The target was the bacterial probable endolytic peptidoglycan transglycosylase RlpA.

Target sequence: MASGTCGASYYAEGRMTASGERFNPSAMTAAHKTLPLGSRVRVTNPRNGDSVTVRINDRGPYVGGRCLDLSRAAFAAIGDIGAGVMRVKYEVLAR

Starting nanobody binder, numbered sequentially along its chain: QWQLVESGGGLVQAGGSLRLSCTASGFTVSRRVMGWYRQTAGNEREWVAFITRRGTTNYADSVKGRFTISRDNAKNTVYLQMNSLKPEDTAVYYCATYSNLPPLGEGDFIYWGQGTPVTVSS

Structure prediction before any mutation:
């Protein structure tokens, strides 16, 4: 299974995701450059041990050092929205 | 089996306050992120607030400064204190938590209560 660490941020605004859904900042979703749309990813904040599972439904981010853009709700579940970014551990779920 | 039971909803005038409660059974609220969502007719559920395991609180912009999420670990209960209520806060409010227990169900990454309706009259 794929896993790693990277920088994560969030986005709260959007229109249509790459999967063709209307972007919903309250849903547990994320953008990734290359993971298959529909992939399920457990995202963990190593500073506090909190985790959330997101569904990849969009593409990006295209900023160096980041590999995940979480929905606002997904970020808020495991981090401090005021910080804007955080380092995360991620694990692509097979099941 | 897990249960989340919300209470405290009702009718209140604009400018007023309500405190919602969510009592959990089957798990310990301090060991999970806990939160509140709300839903208006014809719309998807909207995130309102989360409290993380370590007590960090995050709020949607529309409620920041007016709503406060908290928990009482001894009562295994999460609260949403809602002040300065506006008619646009009218919704059914749902307590929520995330499960990281395998296997996860398709399409549902959070566990919901039954909801408590809140009506804010102008």
């Amino acid at each position: 299974m794929a896993s790693g660490t990277c920088g994560a941020s969030y986005y709260a605004e959007g229109r249509m995701t790459a999967s063709g859904e209307r972007f919903n900042p309250s849903a547990m979703t994320a953008a990734h450059k290359t993971l298959p749309l529909g992939s399920r990813v457990r995202v963990t904040n190593p500073r506090n041990g909190d985790s959330v599972t997101v569904r990849i439904n969009d593409r990006g981010p295209y900023v160096g050092g980041r590999c995940l853009d979480l929905s606002r709700a997904a970020f808020a579940a495991i981090g401090d929205i005021g910080a804007g970014v955080m380092r995360v551990k991620y694990e692509v779920l097979a099941r | 089996q897990w249960q989340l039971v919300e209470s405290g909803g009702g009718l209140v005038q604009a400018g007023g306050s309500l405190r919602l409660s969510c009592t959990a059974s089957g798990f310990t609220v301090s060991r999970r992120v806990m939160g509140w969502y709300r839903q208006t007719a014809g719309n998807e559920r909207e995130w309102v607030a989360f409290i993380t395991r370590r007590g960090t609180t995050n709020y949607a912009d529309s409620v920041k400064g007016r709503f406060t999420i908290s928990r009482d670990n001894a009562k295994n209960t999460v609260y949403l204190q809602m002040n300065s209520l506006k008619p646009e806060d009218t919704a059914v409010y749902y307590c929520a938590t995330y499960s990281n227990l395998p296997p996860l169900g398709e399409g549902d990454f959070i566990y919901w209560g039954q909801g408590t309706p809140v009506t804010v009259s102008s």

All structures and binding outcomes were computed rather than measured.

The first mutant changed binder Thr52 to His, Asn58 to Val and Glu106 to Gln. In CDR2, Thr52 had grazed the target, while Asn58 had hydrogen-bonded to the backbone of target Ala76, Gly79 and Ile81. Glu106 in CDR3 had no lasting contact. The variant showed essentially unchanged predicted binding, and the starting design remained the running best. Val58 kept only the packing, but His52 bonded to the target's Ala76 backbone and binder Arg54 to that of target Arg47, perhaps in compensation.

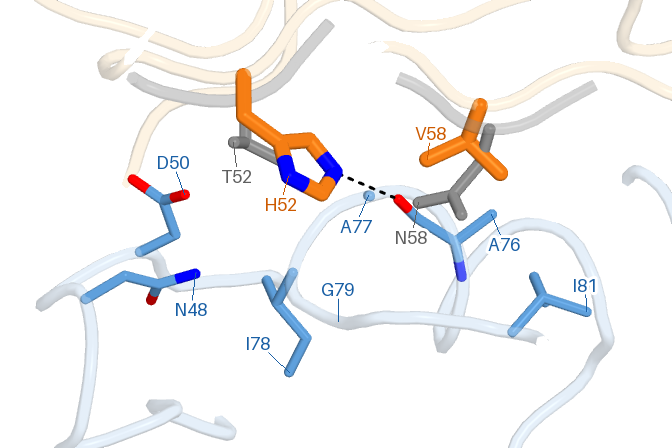
Asn58 to Val and Thr52 to His near target Ala76, Gly79 and Ile81, with old side chains gray, new ones orange and target residues blue. Here and below, any dashes link polar atoms that lie close in one sampled model; some don't hold up in repeat predictions, and the text doesn't count them.

Binder Arg54 to Glu, Asn58 to Glu and Phe109 to Arg came next. Arg54 had rested on target Asn48, Asn58 had bonded to target backbone, and Phe109 in CDR3 had covered target Met28, Arg40 and Thr53. Predicted binding dropped sharply. No reliable complex emerged, though placing arginine beside target Arg40 may have caused repulsion.

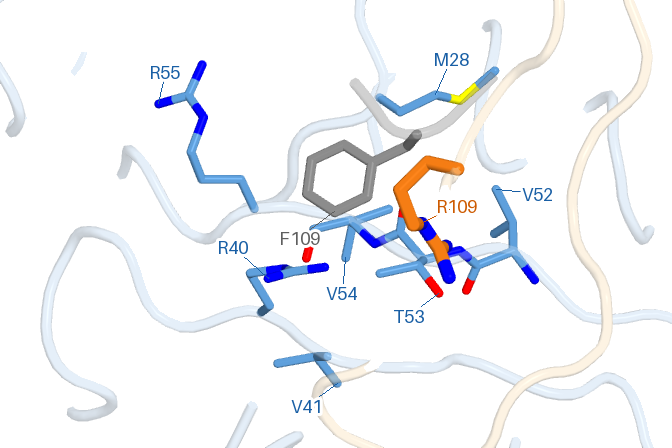
Phe109 to Arg, overlaid on the earlier pose, near target Met28, Arg40 and Thr53.

Another mutant combined Val33 to Tyr, Arg53 to Trp and Arg54 to Gln. Val33 in CDR1 had touched target Ala77, Arg53 had formed a salt bridge with target Asp50, and Arg54 had met target Asn48. These changes greatly decreased predicted affinity. The binder could not be placed with confidence, possibly because the new rings were too bulky.

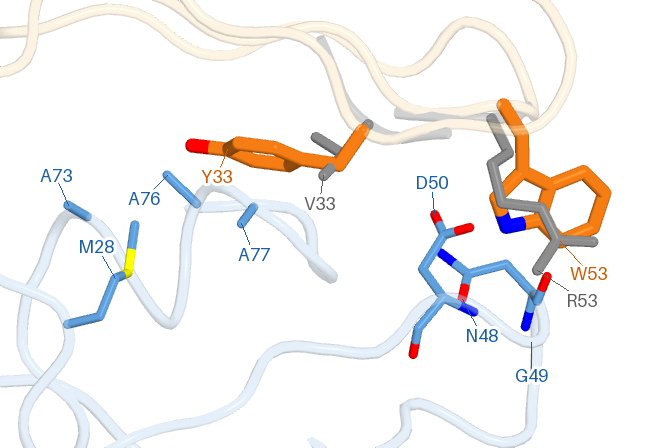
Arg53 to Trp and Val33 to Tyr, overlaid on the earlier pose, near target Asp50 and Ala77.

Val33 to Ile, Asn58 to Phe and Asn100 to Gln altered the contact with target Ala77, the CDR2 bonds to target backbone, and a CDR3 residue brushing target Arg42 and Ser51. Modelled with the target, this was seemingly a far weaker binder. Its pose was uncertain, but a phenyl ring could not have supplied the amide's hydrogen bonds.

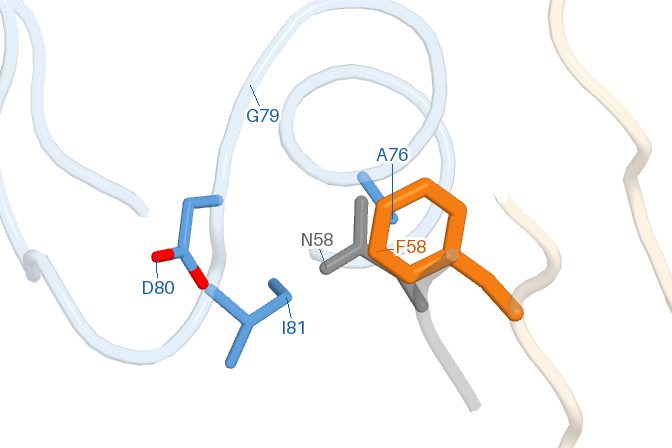
Asn58 to Phe near target Ala76, Gly79, Asp80 and Ile81.

Asn58 to Phe was also combined with Asn100 to Ser and Leu104 to Ser. Of the old residues, only Asn58 had engaged the target closely. The edits rendered the binder much less potent in predicted binding. Again no dependable pose formed, and the shared Phe58 was the likeliest cause, although it was never tested alone.

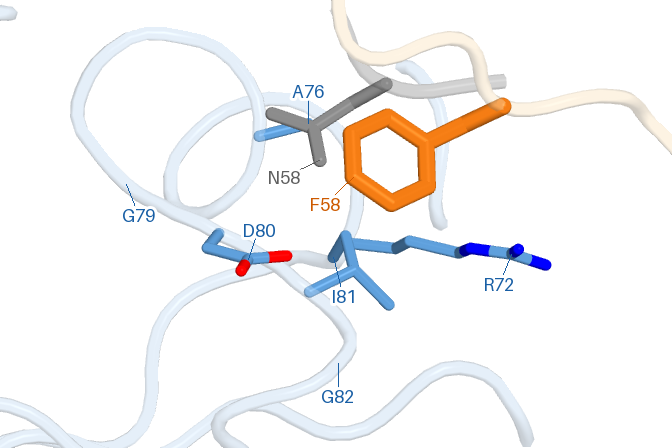
Asn58 to Phe near target Arg72, Ala76, Gly79 and Ile81.

The next edits were Val33 to Ala, Leu104 to Phe and Glu106 to Gly, among which only Val33 had held a steady contact, with target Ala77. The variant showed reduced predicted binding. Ala33 kept that contact and binder Thr52 reached target Ile78, but framework Trp47 lost target Ile81. These small shifts did not clearly explain the decline.

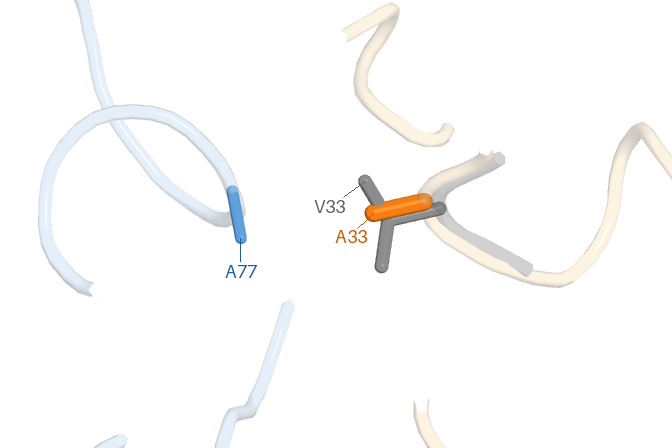
Val33 to Ala beside target Ala77.

Arg53 to Tyr, Arg54 to Tyr and Phe109 to Leu replaced the partners of target Asp50, Asn48 and the patch around Met28 and Arg40, respectively. Computed binding fell steeply. With no trustworthy pose, the loss of the arginine contacts or of the broad aromatic face could only be suspected.

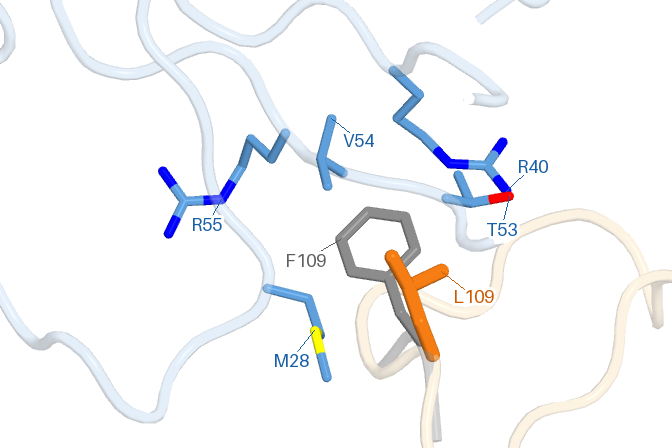
Phe109 to Leu near target Met28, Arg40 and Thr53.

Phe50 to Ile came with Arg54 to Tyr and Phe109 to Tyr. Phe50 in CDR2 had spanned target Met28 and the helical Ala73, Ala76 and Ala77, while the other two had met target Asn48 and the Arg40 patch. The changes decreased expected affinity. Ile50 reached only target Ala76 and Ala77, Tyr109 lacked steady contact, and binder Trp47 lost target Ile81. Reduced packing probably outweighed a new bond from Tyr54 to the target's Asn48 backbone.

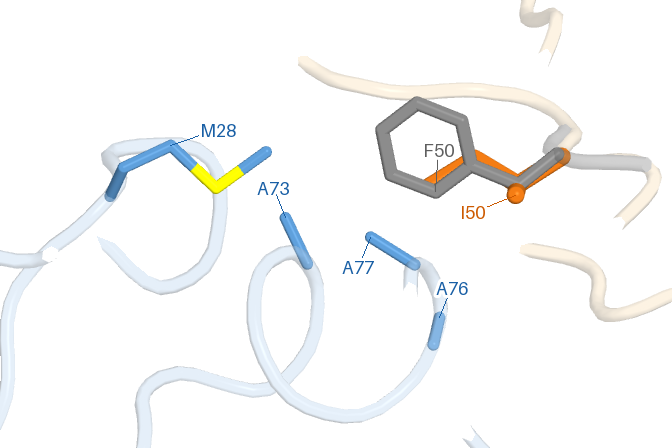
Phe50 to Ile near target Met28, Ala73, Ala76 and Ala77.

Val33 to Ser, Arg54 to Thr and Leu101 to Tyr changed the neighbors of target Ala77 and Asn48 and an unengaged CDR3 residue. The modelled variant appeared a stronger binder and became the running best. Ser33 bonded to the target's Ala77 backbone, and the main chains of binder Ser33 and Arg53 bonded to target Asp50, although the salt bridge there was lost. Binder Thr52 gained target Ile78, Thr54 retained target Asn48, and Tyr101 stayed free. The added hydrogen bonds plausibly accounted for the gain.

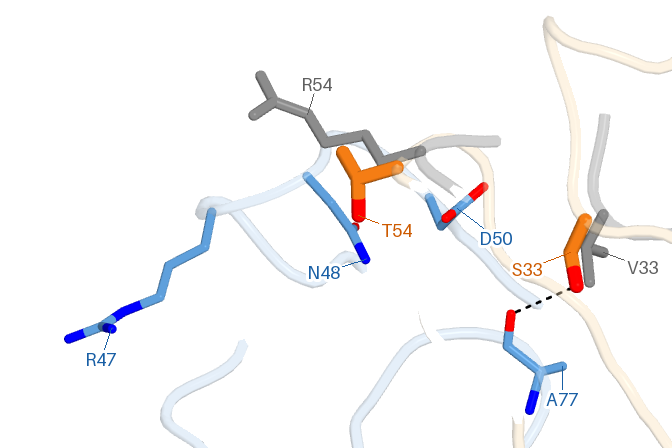
Val33 to Ser and Arg54 to Thr near target Asn48, Asp50 and Ala77.

On that background came Asn100 to Gly, Glu106 to Gly and Ile110 to Gly. These CDR3 residues had respectively bonded to target Thr53, skimmed target Arg40 and leaned on target Met28. The edits made the binder more potent in predicted binding, and all were carried forward. Gly100 made only glancing contact, and the other glycines none that lasted. The contacts did not explain the improvement, though the loop may have shed strain.

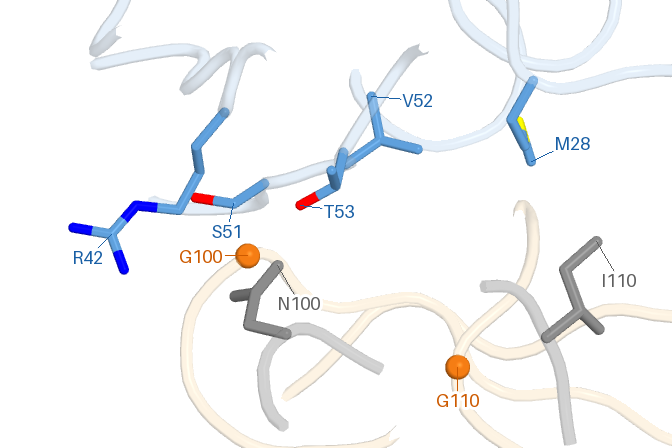
Asn100 to Gly and Ile110 to Gly near target Met28, Arg42 and Thr53.

Phe50 to Trp, Asn58 to Lys and Ser99 to Leu altered the ring on the target helix, the amide bonded near that helix's end, and a residue brushing target Ser51 and Thr53. The variant showed greatly reduced predicted binding. No convincing complex formed, and since every replacement was larger, crowding was a reasonable suspicion.

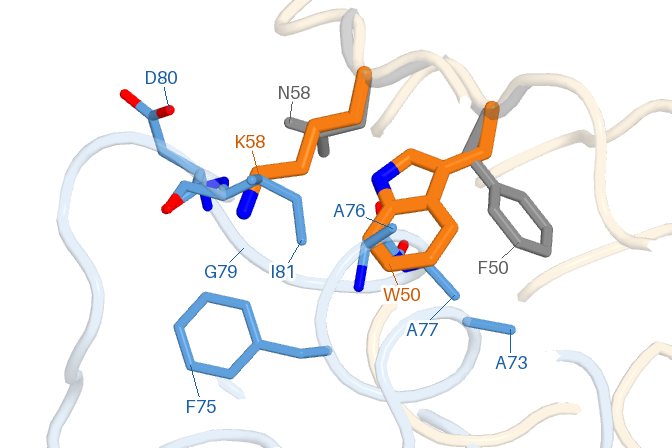
Phe50 to Trp and Asn58 to Lys, overlaid on the earlier pose, near target Ala73, Ala76, Ala77 and Ile81.

Ser33 to His, Asn58 to Gly and Tyr101 to Gly followed. Ser33 and Asn58 had both bonded to target backbone, and Tyr101 had by now settled against target Arg42. Predicted binding dropped far below that of the running best. The pose was unresolved, but glycine offered no side chain for bonding or packing, and histidine may have fitted serine's space poorly.

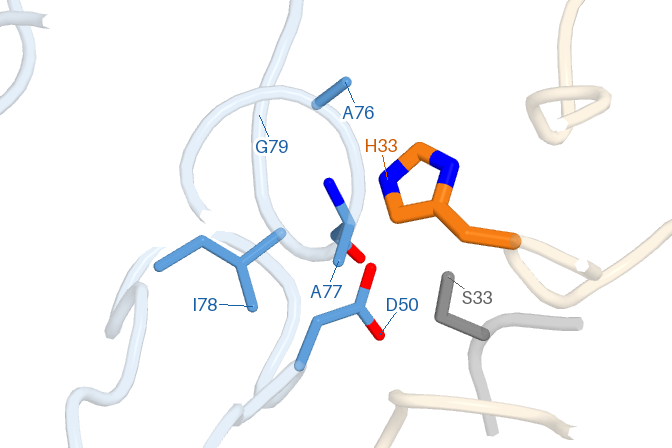
Ser33 to His near target Asp50, Ala77 and Ile78.

The next mutant carried Asn58 to Asp, Tyr59 to Ser and Tyr98 to His. Beside the backbone-binding Asn58, Tyr59 had grazed target Arg72, while Tyr98 in CDR3 had lain against target Met28 and Val52. The changes severely decreased computed affinity. No reliable pose remained. Aspartate matches asparagine in shape but cannot donate side-chain hydrogen bonds to carbonyls, which may have mattered.

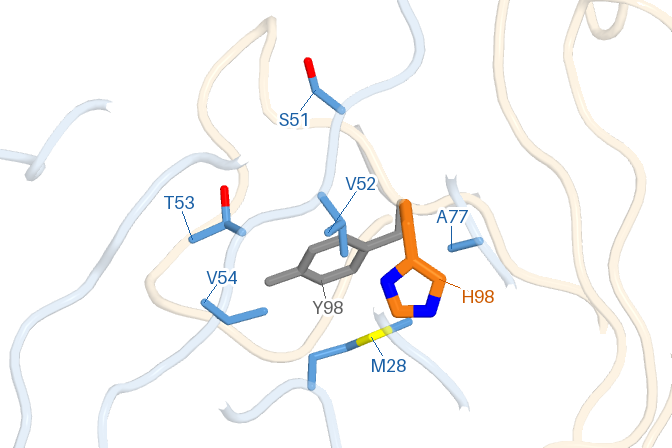
Tyr98 to His, overlaid on the earlier pose, near target Met28 and Val52.

Arg32 to Lys, Ser33 to Pro and Tyr101 to Phe affected a faint contact with target Asp50, the bonds to target Asp50 and Ala77, and the packing against target Arg42. In the model this was seemingly a weaker binder. Lys32 and Phe101 behaved like their predecessors, whereas Pro33 only skimmed the target. Proline, lacking both a backbone NH and a hydroxyl, was the probable cause.

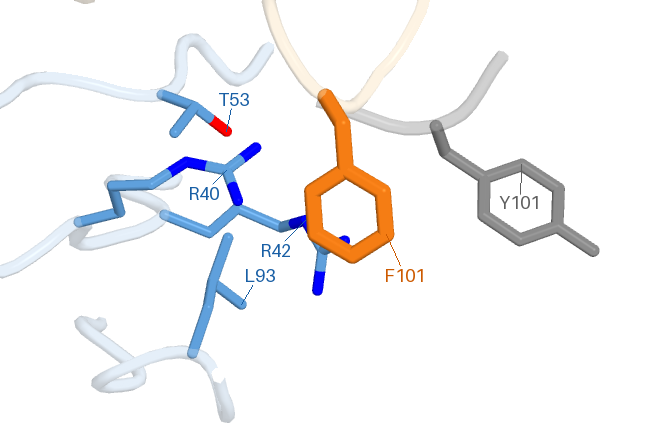
Tyr101 to Phe near target Arg40, Arg42 and Thr53, with the old binder overlaid on the new pose.

Ser33 to Gln, Tyr98 to His and Gly100 to Lys replaced the partner of target Asp50 and Ala77, the ring on target Met28 and Val52, and a glycine near target Arg42. They rendered the binder far less potent in predicted binding. Gln33 bonded to the backbone of target Ser51 and Ala77, but His98 and Lys100 had no lasting contacts. Despite gains elsewhere, binder Tyr37 lost target Ser26 and binder Tyr101 lost target Arg42, suggesting an unfavorable shift of the whole binder.

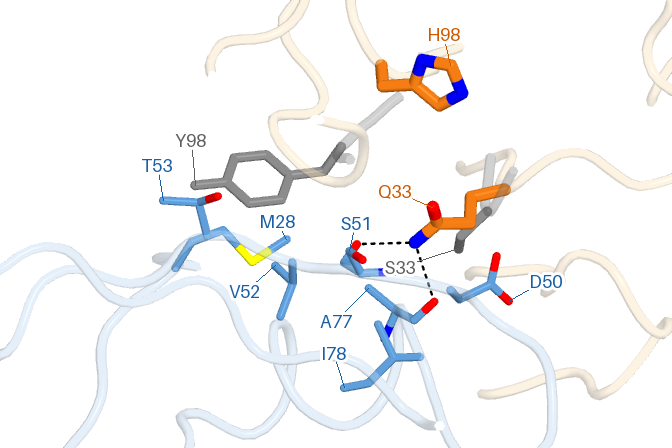
Ser33 to Gln and Tyr98 to His near target Met28, Asp50, Ser51, Val52 and Ala77.

Tyr98 to Thr, Gly100 to Pro and Gly110 to Ile came next. Tyr98 had covered target Met28 and Val52, while the glycines had touched little or nothing. The variant showed improved predicted binding and became the running best. Thr98 kept target Val52 and bonded to the target's Ser51 backbone, and Ile110 regained target Met28, although binder Phe50 lost target Ala73. This division of polar and nonpolar work probably helped, and Pro100, scarcely in contact, may have steadied the loop.

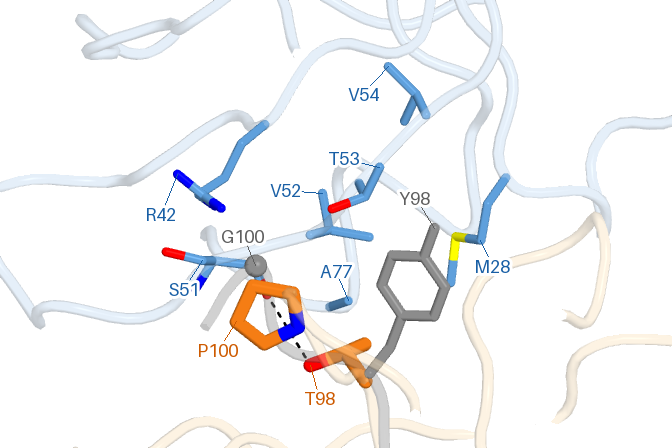
Tyr98 to Thr and Gly100 to Pro near target Arg42, Ser51, Val52 and Thr53.

Thr54 to Arg, Thr98 to Phe and Ile110 to Gly changed the residues meeting target Asn48, Ser51 and Val52, and Met28, respectively. Predicted binding dropped. Arg54 still touched target Asn48, and Phe98 met target Met28, which Gly110 could not reach. Losing the threonine's contacts, along with binder Phe109's hold on target Arg40, likely outweighed new packing elsewhere.

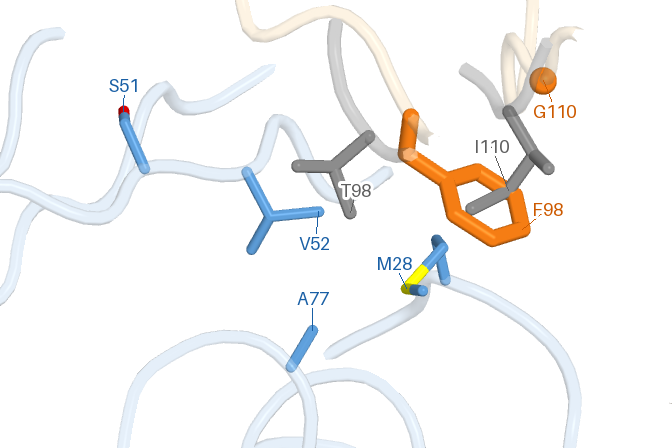
Thr98 to Phe and Ile110 to Gly near target Met28, Ser51 and Val52.

Ser33 to Ile, Thr52 to His and Ser99 to Asn altered the bonds to target Asp50 and Ala77, the packing on target Ile78, and a faint contact with target Thr53. The changes did not appreciably alter predicted affinity and were not kept. Ile33 packed where serine had bonded, while His52 bonded to the backbone of target Ala76 and Ala77. Binder Arg53 exchanged its main-chain bond to target Asp50 for a salt bridge, so gains and losses apparently balanced.

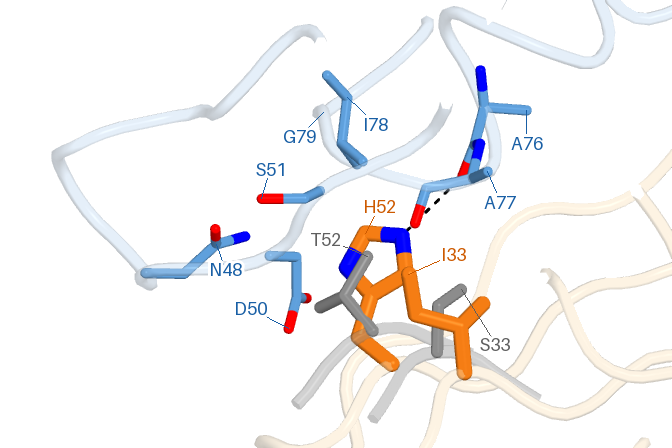
Thr52 to His and Ser33 to Ile near target Asp50, Ala76, Ala77 and Ile78.

The best design overall carried Val33 to Ser, Arg54 to Thr, Tyr98 to Thr, Asn100 to Pro, Leu101 to Tyr and Glu106 to Gly. It had a confidently modelled interface and was predicted to bind far better than the start.

Final sequence: QWQLVESGGGLVQAGGSLRLSCTASGFTVSRRSMGWYRQTAGNEREWVAFITRTGTTNYADSVKGRFTISRDNAKNTVYLQMNSLKPEDTAVYYCATTSPYPPLGGGDFIYWGQGTPVTVSS

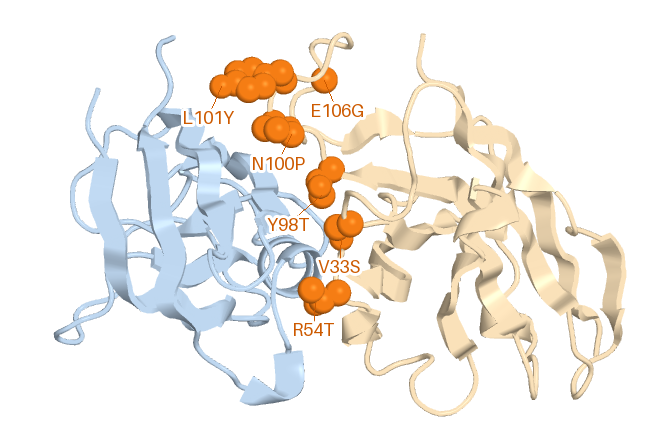
The whole final complex, with the target pale blue, the binder pale orange and side chains that differ from the start as orange spheres.

The predictions favored compact polar side chains wherever the target exposed backbone: binder Asn58 against target Ala76, Gly79 and Ile81, Ser33 against target Ala77, and Thr98 against target Ser51. They also favored keeping binder Arg53 along target Asn48 to Asp50. Nonpolar coverage came from binder Trp47 and Phe50 on the alanine-rich helix, Phe109 on the strands and Ile110 on target Met28, though the isoleucine was dispensable while Tyr98 was present. Framework Tyr37, Glu44 and Asp61, never edited, added polar links to target Ser26, Asn24 and Arg72.

The predictions disfavored rings, proline or glutamine at binder position 33, aromatic replacements for Arg53, histidine or phenylalanine at 98, and substitutes for Phe50 or Phe109. Replacing Asn58 was tolerated only with valine, when His52 supplied a bond to target backbone nearby. Because every mutant combined edits, these preferences for single positions remained inferences.